# Design review: an antibody Fv against the ribosomal protein bS6

A tyrosine in a lysine-rich loop is the most distinctive feature of this site, and much of the antibody is arranged around it. The target is bS6, a protein of the small ribosomal subunit, here from an Omnitrophica bacterium. Everything said below about structure or binding comes from computed predictions, not from measurements.

Target sequence: MKKYEGMFIIKADLAKEGLEKTATQVQDIIKKQDGSLDNIKEWGKQKLAYPIKKHKEGVYYLIDFHIDTTAIAKIRRSFSLNESILRVLITEQA

Starting design, heavy and light variable domains: VH: EVQLVQSGGDLVQPGGSLRLSCAVSGFTVSKSLMTWVRQAPGRGLEWVSLISDLGDIEYADSVKGRFTISRDNSKNTLYLQMNSLRVEDTAVYYCARMLQIGIDKPPIDYWGQGTLVTVSS VL: DIQMTQSPSALSASVGDRVTITCQASQDISSYLNWYQQKPGKAPKLLIYDASKLQTGVPSRFSGGGSGTDFTFTISSLQPEDIATYYCHQTRVTPFTFGQGTKVELK

In silico complex, binder last:
Amino acid sequence: MKKYEGMFIIKADLAKEGLEKTATQVQDIIKKQDGSLDNIKEWGKQKLAYPIKKHKEGVYYLIDFHIDTTAIAKIRRSFSLNESILRVLITEQA
Amino acid sequence: EVQLVQSGGDLVQPGGSLRLSCAVSGFTVSKSLMTWVRQAPGRGLEWVSLISDLGDIEYADSVKGRFTISRDNSKNTLYLQMNSLRVEDTAVYYCARMLQIGIDKPPIDYWGQGTLVTVSS
Amino acid sequence: DIQMTQSPSALSASVGDRVTITCQASQDISSYLNWYQQKPGKAPKLLIYDASKLQTGVPSRFSGGGSGTDFTFTISSLQPEDIATYYCHQTRVTPFTFGQGTKVELK
């Protein structure tokens, strides 16, 4: 098990319920691969540095978690299938 | 070792075309935020274009419609196709990587050596 | 577009002097401000990112500060190898704009 930080950028044009559903889905994907969630930060809606899939804004979610390194490829694939997620940046931490 | 090796600079006439290449080793172009920055002789730096790991593309207004950023993932190479060149496009062109680890608004952490494009009438 | 204005455009200083360069953004850019050093005939080199964070391998005499619209870059004790032009750079939003540069020369 190693420590990771995930930055998730979610479509800003979702209703509140859609944002909450997407945030829950992210957490559930990590838990399904036996990951543990250490910290969750909601940074809220922010302007993107450059448009992603023509969206100029996104809702930022930072999640610290521990997971087996072999599961990283699987969770990246699961996140990529979610149309509400604009971008995922996963970084291994010390 | 990270290297960005540039080629394709030349002297061209106004209205001409040129393709710049940036061959990359030490990281994967298709998984990176890549950018072009230019510097006219004796002048400051000007951002030109970017292409993200997701394929999102942006251009500076000064080059929009004339320049095309692209990549060839099998060759790990970044390109800048420059059409309808103008005298004011004369500059040293740098290809570069913007560091994306944990940061969505990243600095430029690796630069190519630069290649000179001269557009003269 | 966000304009970046550096001051001064040039300066001369002696070895050991404290050098300060300022950079002002036309809009709030939070901390998304970077500093680069460029020596003649060379590509720029990243020194400071996120306003104040020192890039790996960069000497500790270099530092940065500020947030919002007003930023500073400092060389605590100028060395002969610090002769270069220094640029600030915003990455809050495209087009990613640079300051006009500050040329630092030895006296």

Residues are numbered sequentially along each chain, not by an antibody scheme.

The tyrosine is Tyr50 of the target. Its loop, from Gln46 to Lys54, carries Lys47, Lys53 and Lys54, and Arg87 lies on a nearby strand. In the starting model, heavy Leu33, Leu50, Ser52 and Asp56 all lay against Tyr50. Heavy Asp53 formed a salt bridge with Arg87, and Asp56 also hydrogen-bonded to the backbone of Lys53. The third heavy loop reached Met7, Tyr60 and Thr91, while light Arg92, Thr94 and Phe96 covered Lys47 and Ala49. This design was the first template.

## Round 1: heavy Asp56→Trp + heavy Gln100→Val

These two replacements fell in the second and third heavy loops. Together they were predicted to weaken affinity for the target by a large margin, so the template stayed as it was. Asp56 had rested on Tyr50 and Ile52 and hydrogen-bonded to the backbone of Lys53; Gln100 had hydrogen-bonded to Tyr50 and Arg87. With Trp and Val in place, the model gave no reliable placement, so there were no new contacts to compare. One possible reason is that the pair removed a negative charge and a polar side chain from a basic, partly polar surface. The round could not divide the blame.

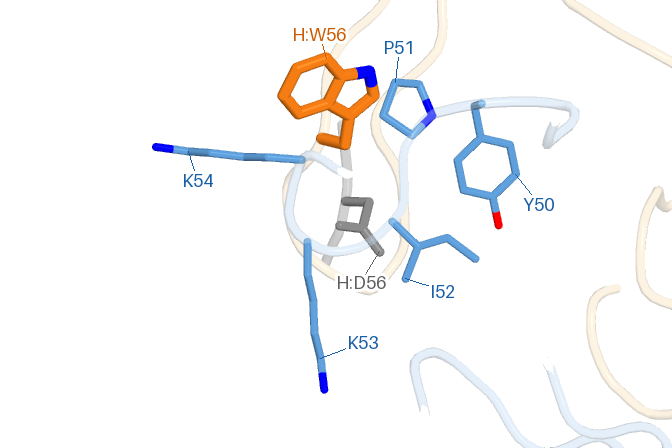
Heavy Asp56→Trp, with the old side chain in gray, the new one in orange, and target residues Tyr50, Pro51, Ile52, Lys53 and Lys54 in blue. Dashes in these pictures mark polar contacts in a single prediction; the text follows the consensus of the predictions, so the two can differ.

## Round 2: heavy Gly102→His + light Val93→Ile

One replacement sat in the third heavy loop, the other in the third light loop. The complex carrying both was predicted to be tighter than with the template, a plain gain, and the pair was carried forward. Gly102 had made a hydrogen bond to Thr91 through its own backbone; His102 only grazed that residue. Light Val93 had lightly touched Lys47, Leu48 and Ala49, whereas Ile93 settled against Lys47. Elsewhere, heavy Ile101 lost its packing on Thr91 and heavy Lys105 its hydrogen bond to the backbone of Lys47. More contacts vanished than appeared, so they do not explain the gain, and neither replacement can be credited alone.

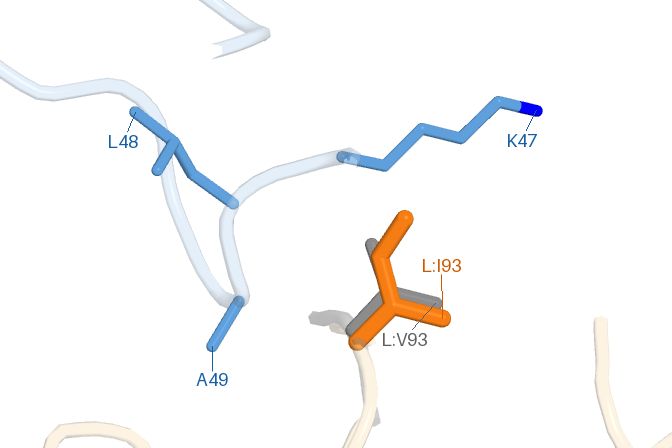
Light Val93→Ile beside target residues Lys47, Leu48 and Ala49.

## Round 3: heavy Leu50→Met + heavy Asp53→Gln

Both replacements belonged to the second heavy loop. Under the pair, predicted affinity for the target went down sharply, and the template was kept. Met50 still lay against Tyr50, much as Leu50 had. Asp53 had held a salt bridge with Arg87, while Gln53 found no lasting partner on the target. Light Thr94 gained packing on Tyr50, but heavy Asp56 lost its own, and heavy Lys105 lost a hydrogen bond to Tyr60. The lost salt bridge probably mattered, since glutamine carries no charge to pair with arginine, though the two replacements were not tested apart.

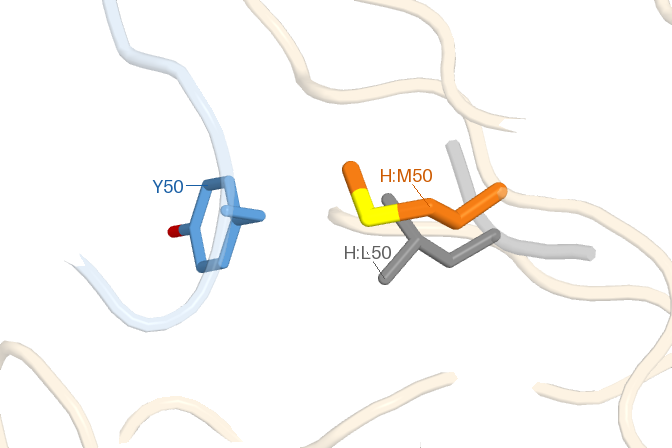
Heavy Leu50→Met beside target residue Tyr50.

## Round 4: heavy Leu50→Tyr + heavy Lys105→Trp

For this pair, from the second and third heavy loops, the binding call was a prediction of much weaker affinity than the template's. Neither replacement was carried forward. Leu50 had packed against Tyr50, and Lys105 had lain on Ala49 while hydrogen-bonding to Tyr60. The variant's placement could not be modelled reliably, so what Tyr50 of the heavy chain and Trp105 would have touched is unknown. Both newcomers are bulky aromatics, and a plausible reading is that the interface had no room for one or both.

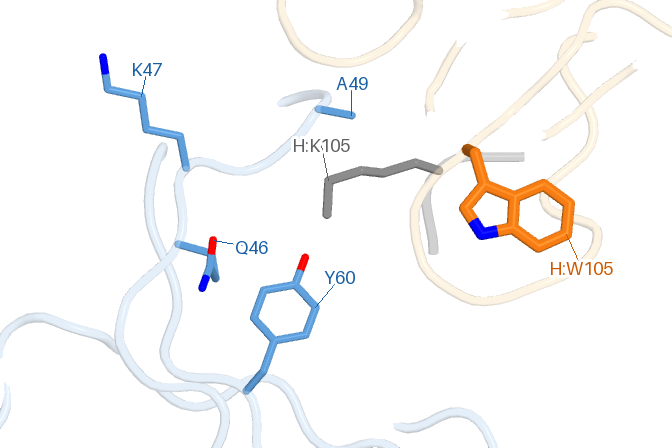
Heavy Lys105→Trp beside target residues Gln46, Lys47, Ala49 and Tyr60.

## Round 5: light Arg92→His + light Phe96→Arg

Both positions lie in the third light loop. The prediction for this pair was a large loss of affinity for the target, and the template did not change. Arg92 had hydrogen-bonded to the backbone of Lys47; His92 was left with only loose contacts from Gln46 to Ala49. Phe96 had packed on Ala49, and Arg96 made just marginal contact with Ala49 and Tyr50. Light Thr94 also lost its backbone pairing with Ala49. Heavy Ile103 gained packing on Phe8 and Tyr60 and a hydrogen bond from its backbone to Arg87, evidently without making up the difference. Trading a hydrophobic ring for a positive charge near a lysine-rich loop may be part of the cause.

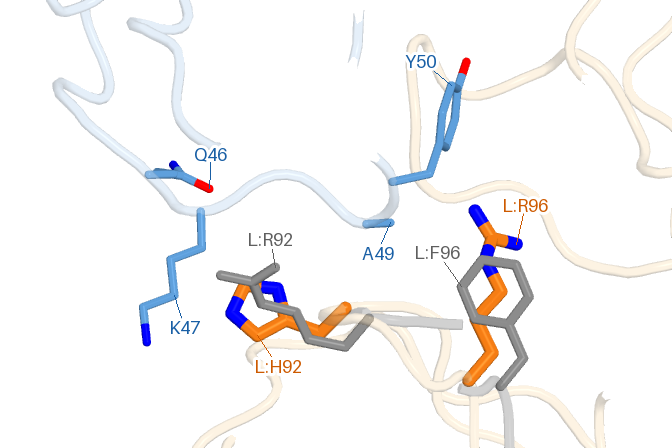
Light Arg92→His and Phe96→Arg beside target residues Gln46, Lys47, Ala49 and Tyr50.

## Round 6: heavy His102→Gly

This single replacement restored the original glycine in the third heavy loop. The complex bearing it was predicted to be no different from the template's, and His102 stayed. The histidine had only brushed Thr91; the glycine recovered its backbone hydrogen bond to that same residue. The side chain at 102 therefore seems to contribute little, which makes His102 an unlikely source of the gain in round 2.

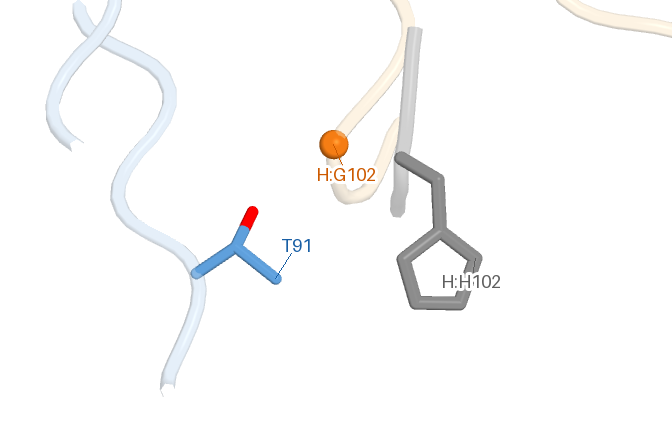
Heavy His102→Gly beside target residue Thr91.

## Round 7: heavy Asp56→Leu + heavy Asp104→Asn

Under this pair, in the second and third heavy loops, affinity for the target was predicted to go down by a large amount. The template kept both aspartates. Asp56 had touched Tyr50 and Ile52 and hydrogen-bonded to the backbone of Lys53. Asp104 had packed on Met7 and Tyr60, with a hydrogen bond to Tyr60. No trustworthy arrangement emerged for the variant. Both replacements removed a negative charge from a binder facing a basic surface, which may have contributed, but their effects cannot be separated.

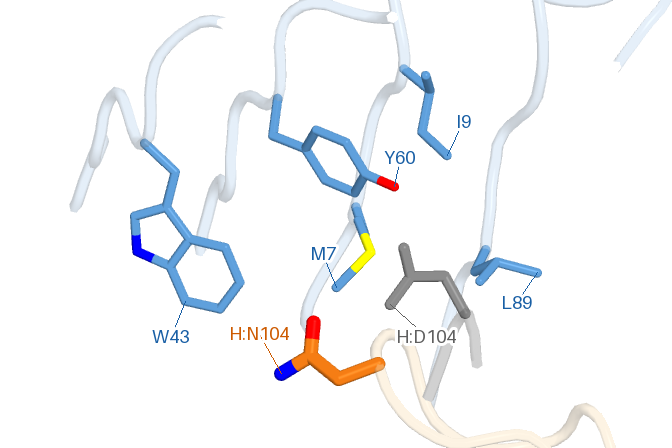
Heavy Asp104→Asn, laid onto the earlier design's pose, beside target residues Met7, Ile9, Trp43, Tyr60 and Leu89.

## Round 8: heavy Gln100→Leu

The binding call for this lone replacement in the third heavy loop was unchanged: predicted affinity matched the template's, and Gln100 was retained. In the template, Gln100 hydrogen-bonded to Tyr50. Leu100 gave that up for faint contacts with Tyr50, Arg87 and Leu89. Meanwhile heavy Asp56 gained a hydrogen bond to the backbone of Lys54 but lost its packing on Tyr50. Apparently the polar group at 100 was not essential here, perhaps because contacts nearby shifted to compensate.

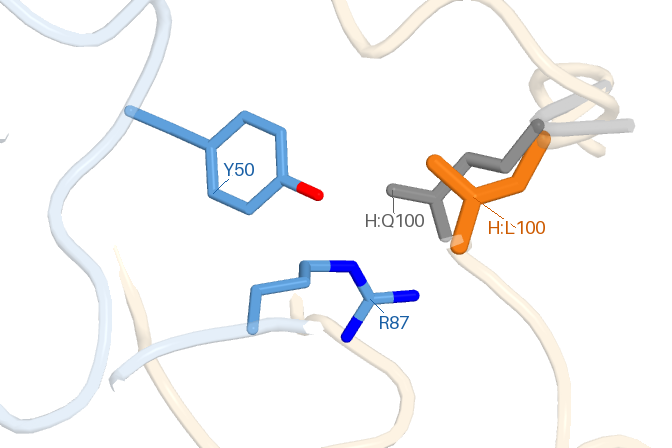
Heavy Gln100→Leu beside target residues Tyr50 and Arg87.

## Round 9: heavy His102→Gly + heavy Pro106→Tyr

Both replacements sat in the third heavy loop. The pair was predicted to improve affinity for the target, a plain gain, and became part of the template. Gly102 made only slight contact with Met7 and Leu89. Pro106 had no lasting contact with the target, whereas Tyr106 packed on Ala49 and Tyr50. Heavy Ile103 also gained packing on Phe8 and Tyr60, and light Thr94 on Tyr50, while heavy Lys105 lost its hydrogen bond to Tyr60. Since His102→Gly alone had changed nothing in this same template, the gain probably came from Tyr106, whose aromatic ring adds surface against Tyr50.

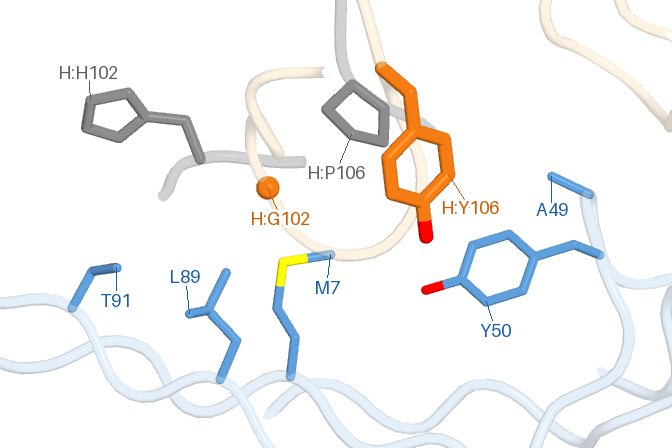
Heavy Pro106→Tyr and His102→Gly beside target residues Met7, Ala49, Tyr50, Leu89 and Thr91.

## Round 10: heavy Asp56→Ala + light Ile93→Gln

The complex with these replacements, in the second heavy and third light loops, was predicted to be far looser than the template's. Neither was kept. Ala56 still lay against Tyr50 but lost Ile52 and the hydrogen bond to the backbone of Lys53. Ile93 had packed on Lys47; Gln93 only skimmed Lys47 and Ala49. Light Thr94 also let go of Tyr50. Alanine's short, nonpolar side chain cannot replace the aspartate's hydrogen bond, a likely part of the loss, though Gln93 may share in it.

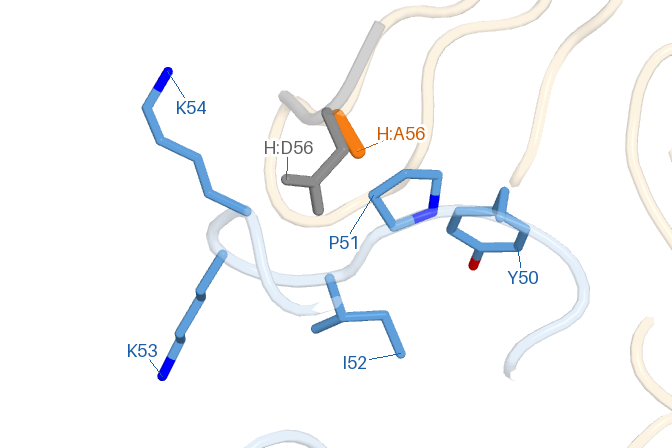
Heavy Asp56→Ala beside target residues Tyr50, Pro51, Ile52, Lys53 and Lys54.

## Round 11: heavy Ser52→Leu + light Ile93→Trp

Under this pair, from the second heavy and third light loops, predicted affinity for the target dropped steeply, and the template stood. Ser52 had packed on Tyr50 and Ile93 on Lys47. The model could not settle on a dependable position for the variant, so its contacts cannot be read. Both new side chains are larger than the old ones, and crowding is a reasonable guess, but the round does not show at which position.

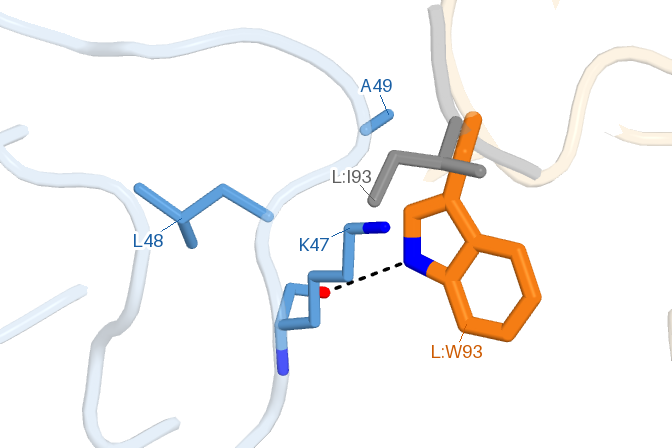
Light Ile93→Trp beside target residues Lys47, Leu48 and Ala49.

## Round 12: heavy Asp56→Ala + light Phe96→Asn

For this pair, again split between the second heavy and third light loops, the binding call was much weaker than the template by prediction. Both original residues remained. Asp56 had contacted Tyr50 and Ile52 and hydrogen-bonded to the backbone of Lys53, while Phe96 had covered Ala49. Once more the predicted placement was too uncertain to interpret. The pair gave up a charged side chain and a hydrophobic ring, and either loss could plausibly have hurt.

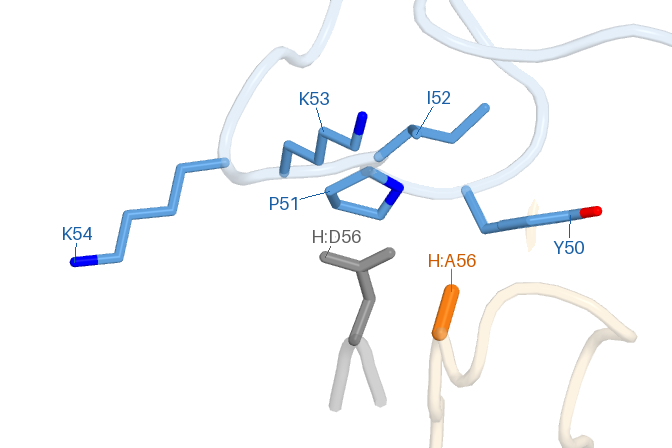
Heavy Asp56→Ala, from the pair with light Phe96→Asn, beside target residues Tyr50, Pro51, Ile52, Lys53 and Lys54.

## Round 13: heavy Asp56→Ile + heavy Gly102→Ser

These replacements in the second and third heavy loops were predicted to weaken affinity for the target greatly, and the template was unchanged. Asp56 held its usual place against Tyr50 and Ile52, with its hydrogen bond to the backbone of Lys53; Gly102 made only light contact with Met7 and Leu89. The variant yielded no dependable pose. Isoleucine offers bulk but neither charge nor a hydrogen-bonding group, which may explain part of the loss. Ser102 cannot be cleared.

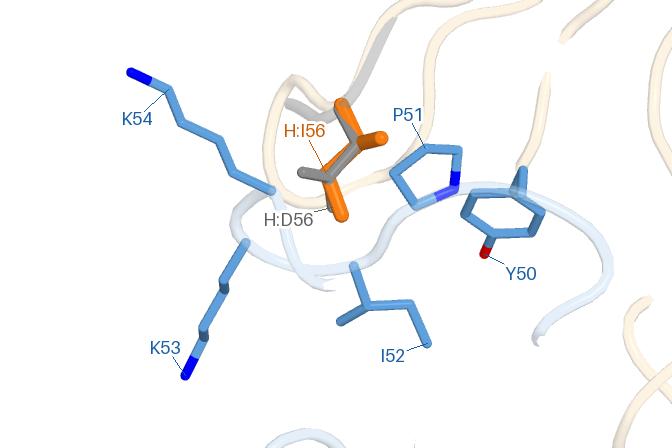
Heavy Asp56→Ile, laid onto the earlier design's pose, beside target residues Tyr50, Pro51, Ile52, Lys53 and Lys54.

## Round 14: heavy Pro107→Val

This single replacement came near the end of the third heavy loop. The complex bearing it was predicted to be tighter than the template's, a plain gain, and Val107 was carried forward. Neither Pro107 nor Val107 had a lasting contact with the target, so any effect must be indirect. Heavy Gln100 gained a hydrogen bond to Tyr60, and heavy Ile103 moved its packing from Phe8 and Ile9 to Trp43 and Leu62. Proline restricts the backbone more than valine does, so the loop may have settled differently, but the contacts alone do not prove it.

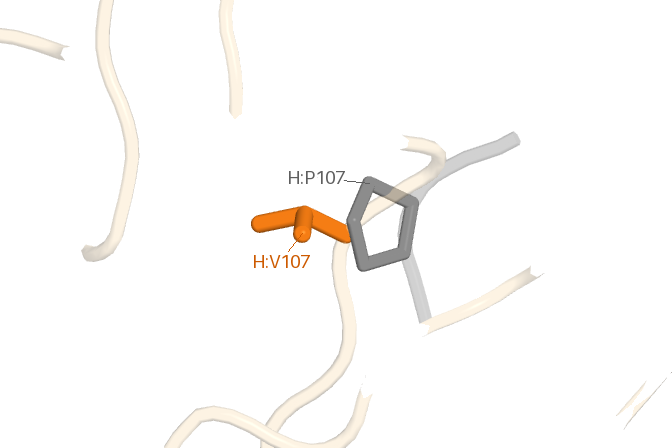
Heavy Pro107→Val, with no target residue close enough to be drawn.

## Round 15: light Ile93→Val

Under this lone replacement, which restored the original residue in the third light loop, predicted affinity for the target held steady. Ile93 stayed in the template. Isoleucine had packed on Lys47, and valine made lighter contact with Lys47, Leu48 and Ala49. The two side chains are both hydrophobic and differ little in size, which fits the small effect. The gain in round 2 thus remains without a clear owner.

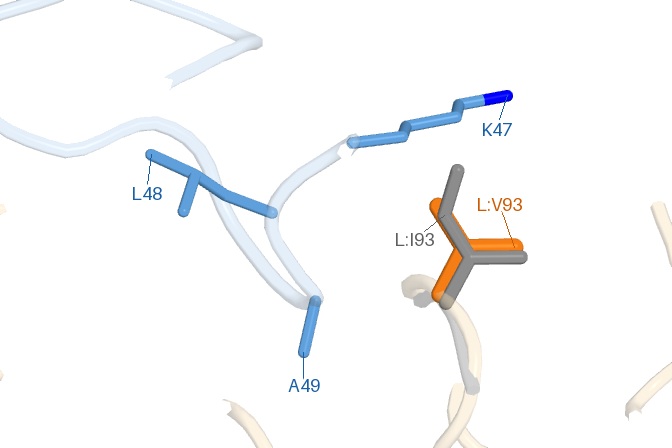
Light Ile93→Val beside target residues Lys47, Leu48 and Ala49.

## Round 16: heavy Asp56→Gly + heavy Ile103→Val

For this pair in the second and third heavy loops, the binding call was far weaker than the template, again a prediction, and neither replacement was adopted. Gly56 lost all lasting contact with the target, including the hydrogen bond to the backbone of Lys53. Val103 kept the packing on Trp43, Tyr60 and Leu62 and added Met7. Elsewhere, heavy Leu54 left Arg87, Gln100 lost its hydrogen bond to Tyr60, and Asp104 its packing on Leu48. Glycine has no side chain to do the aspartate's work, so position 56 is the likelier weak point, though the pair was never split.

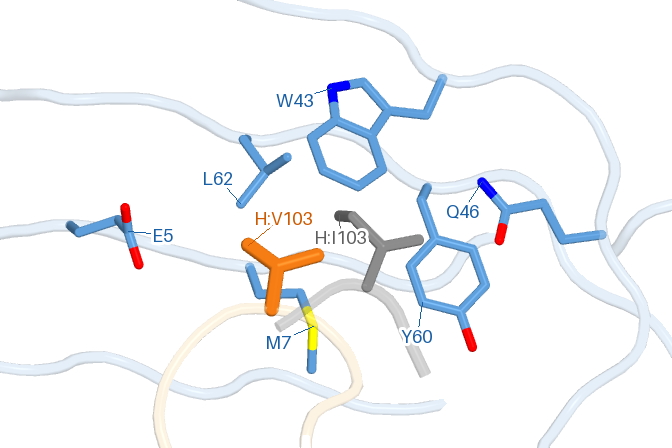
Heavy Ile103→Val beside target residues Glu5, Met7, Trp43, Gln46, Tyr60 and Leu62.

## The final design

The best design overall was the template left by round 14. It differs from the start by light Val93→Ile, heavy Pro106→Tyr and heavy Pro107→Val, and its predicted affinity is far better than the starting design's.

Final design, heavy and light variable domains: VH: EVQLVQSGGDLVQPGGSLRLSCAVSGFTVSKSLMTWVRQAPGRGLEWVSLISDLGDIEYADSVKGRFTISRDNSKNTLYLQMNSLRVEDTAVYYCARMLQIGIDKYVIDYWGQGTLVTVSS VL: DIQMTQSPSALSASVGDRVTITCQASQDISSYLNWYQQKPGKAPKLLIYDASKLQTGVPSRFSGGGSGTDFTFTISSLQPEDIATYYCHQTRITPFTFGQGTKVELK

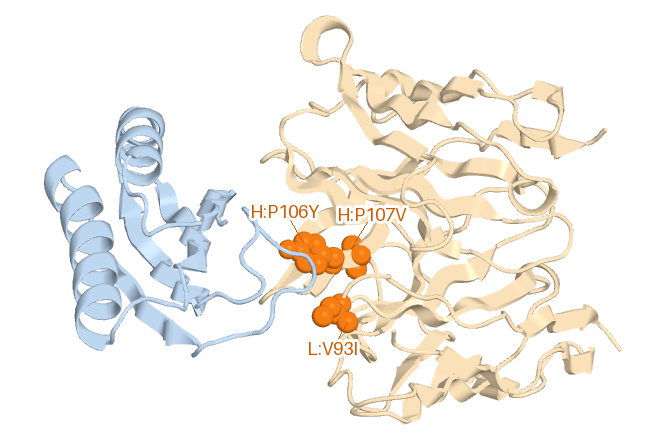
The whole final complex, with the target in pale blue, the binder in pale orange, and the side chains that differ from the start as orange spheres.

## What this target wants from a binder

The predictions favor a binder that surrounds Tyr50 with fitted, mostly modest side chains and sets negative charge against the basic residues nearby. In the final model, heavy Leu33, Leu50, Ser52, Asp56 and Tyr106 and light Thr94 all meet Tyr50. An aromatic at heavy 106 is the best-supported addition.

Heavy 56 is the position to protect. Trp, Leu, Ala, Ile and Gly all appeared there in variants predicted to be far weaker. Each came with a second replacement, so the case for Asp56 is strong but not isolated. Asp53, facing Arg87, and Asp104, beside Tyr60, also look worth keeping, each on the evidence of one paired round. On the light chain, the predictions favor Arg92 reaching the backbone of Lys47 and a hydrophobic ring at 96 over Ala49; Arg and Asn at 96 both sat in failing pairs.

Some positions are more forgiving. Heavy 100 accepted Leu, heavy 102 took Gly or His, and light 93 took Ile or Val, all with little predicted change. Gln or Trp at light 93, larger residues at heavy 50 or 52, and Trp at heavy 105 appeared only in losing pairs, so they are best avoided until tested singly. Finally, heavy 107 shows that a residue without target contacts can still matter, perhaps by changing how its loop settles.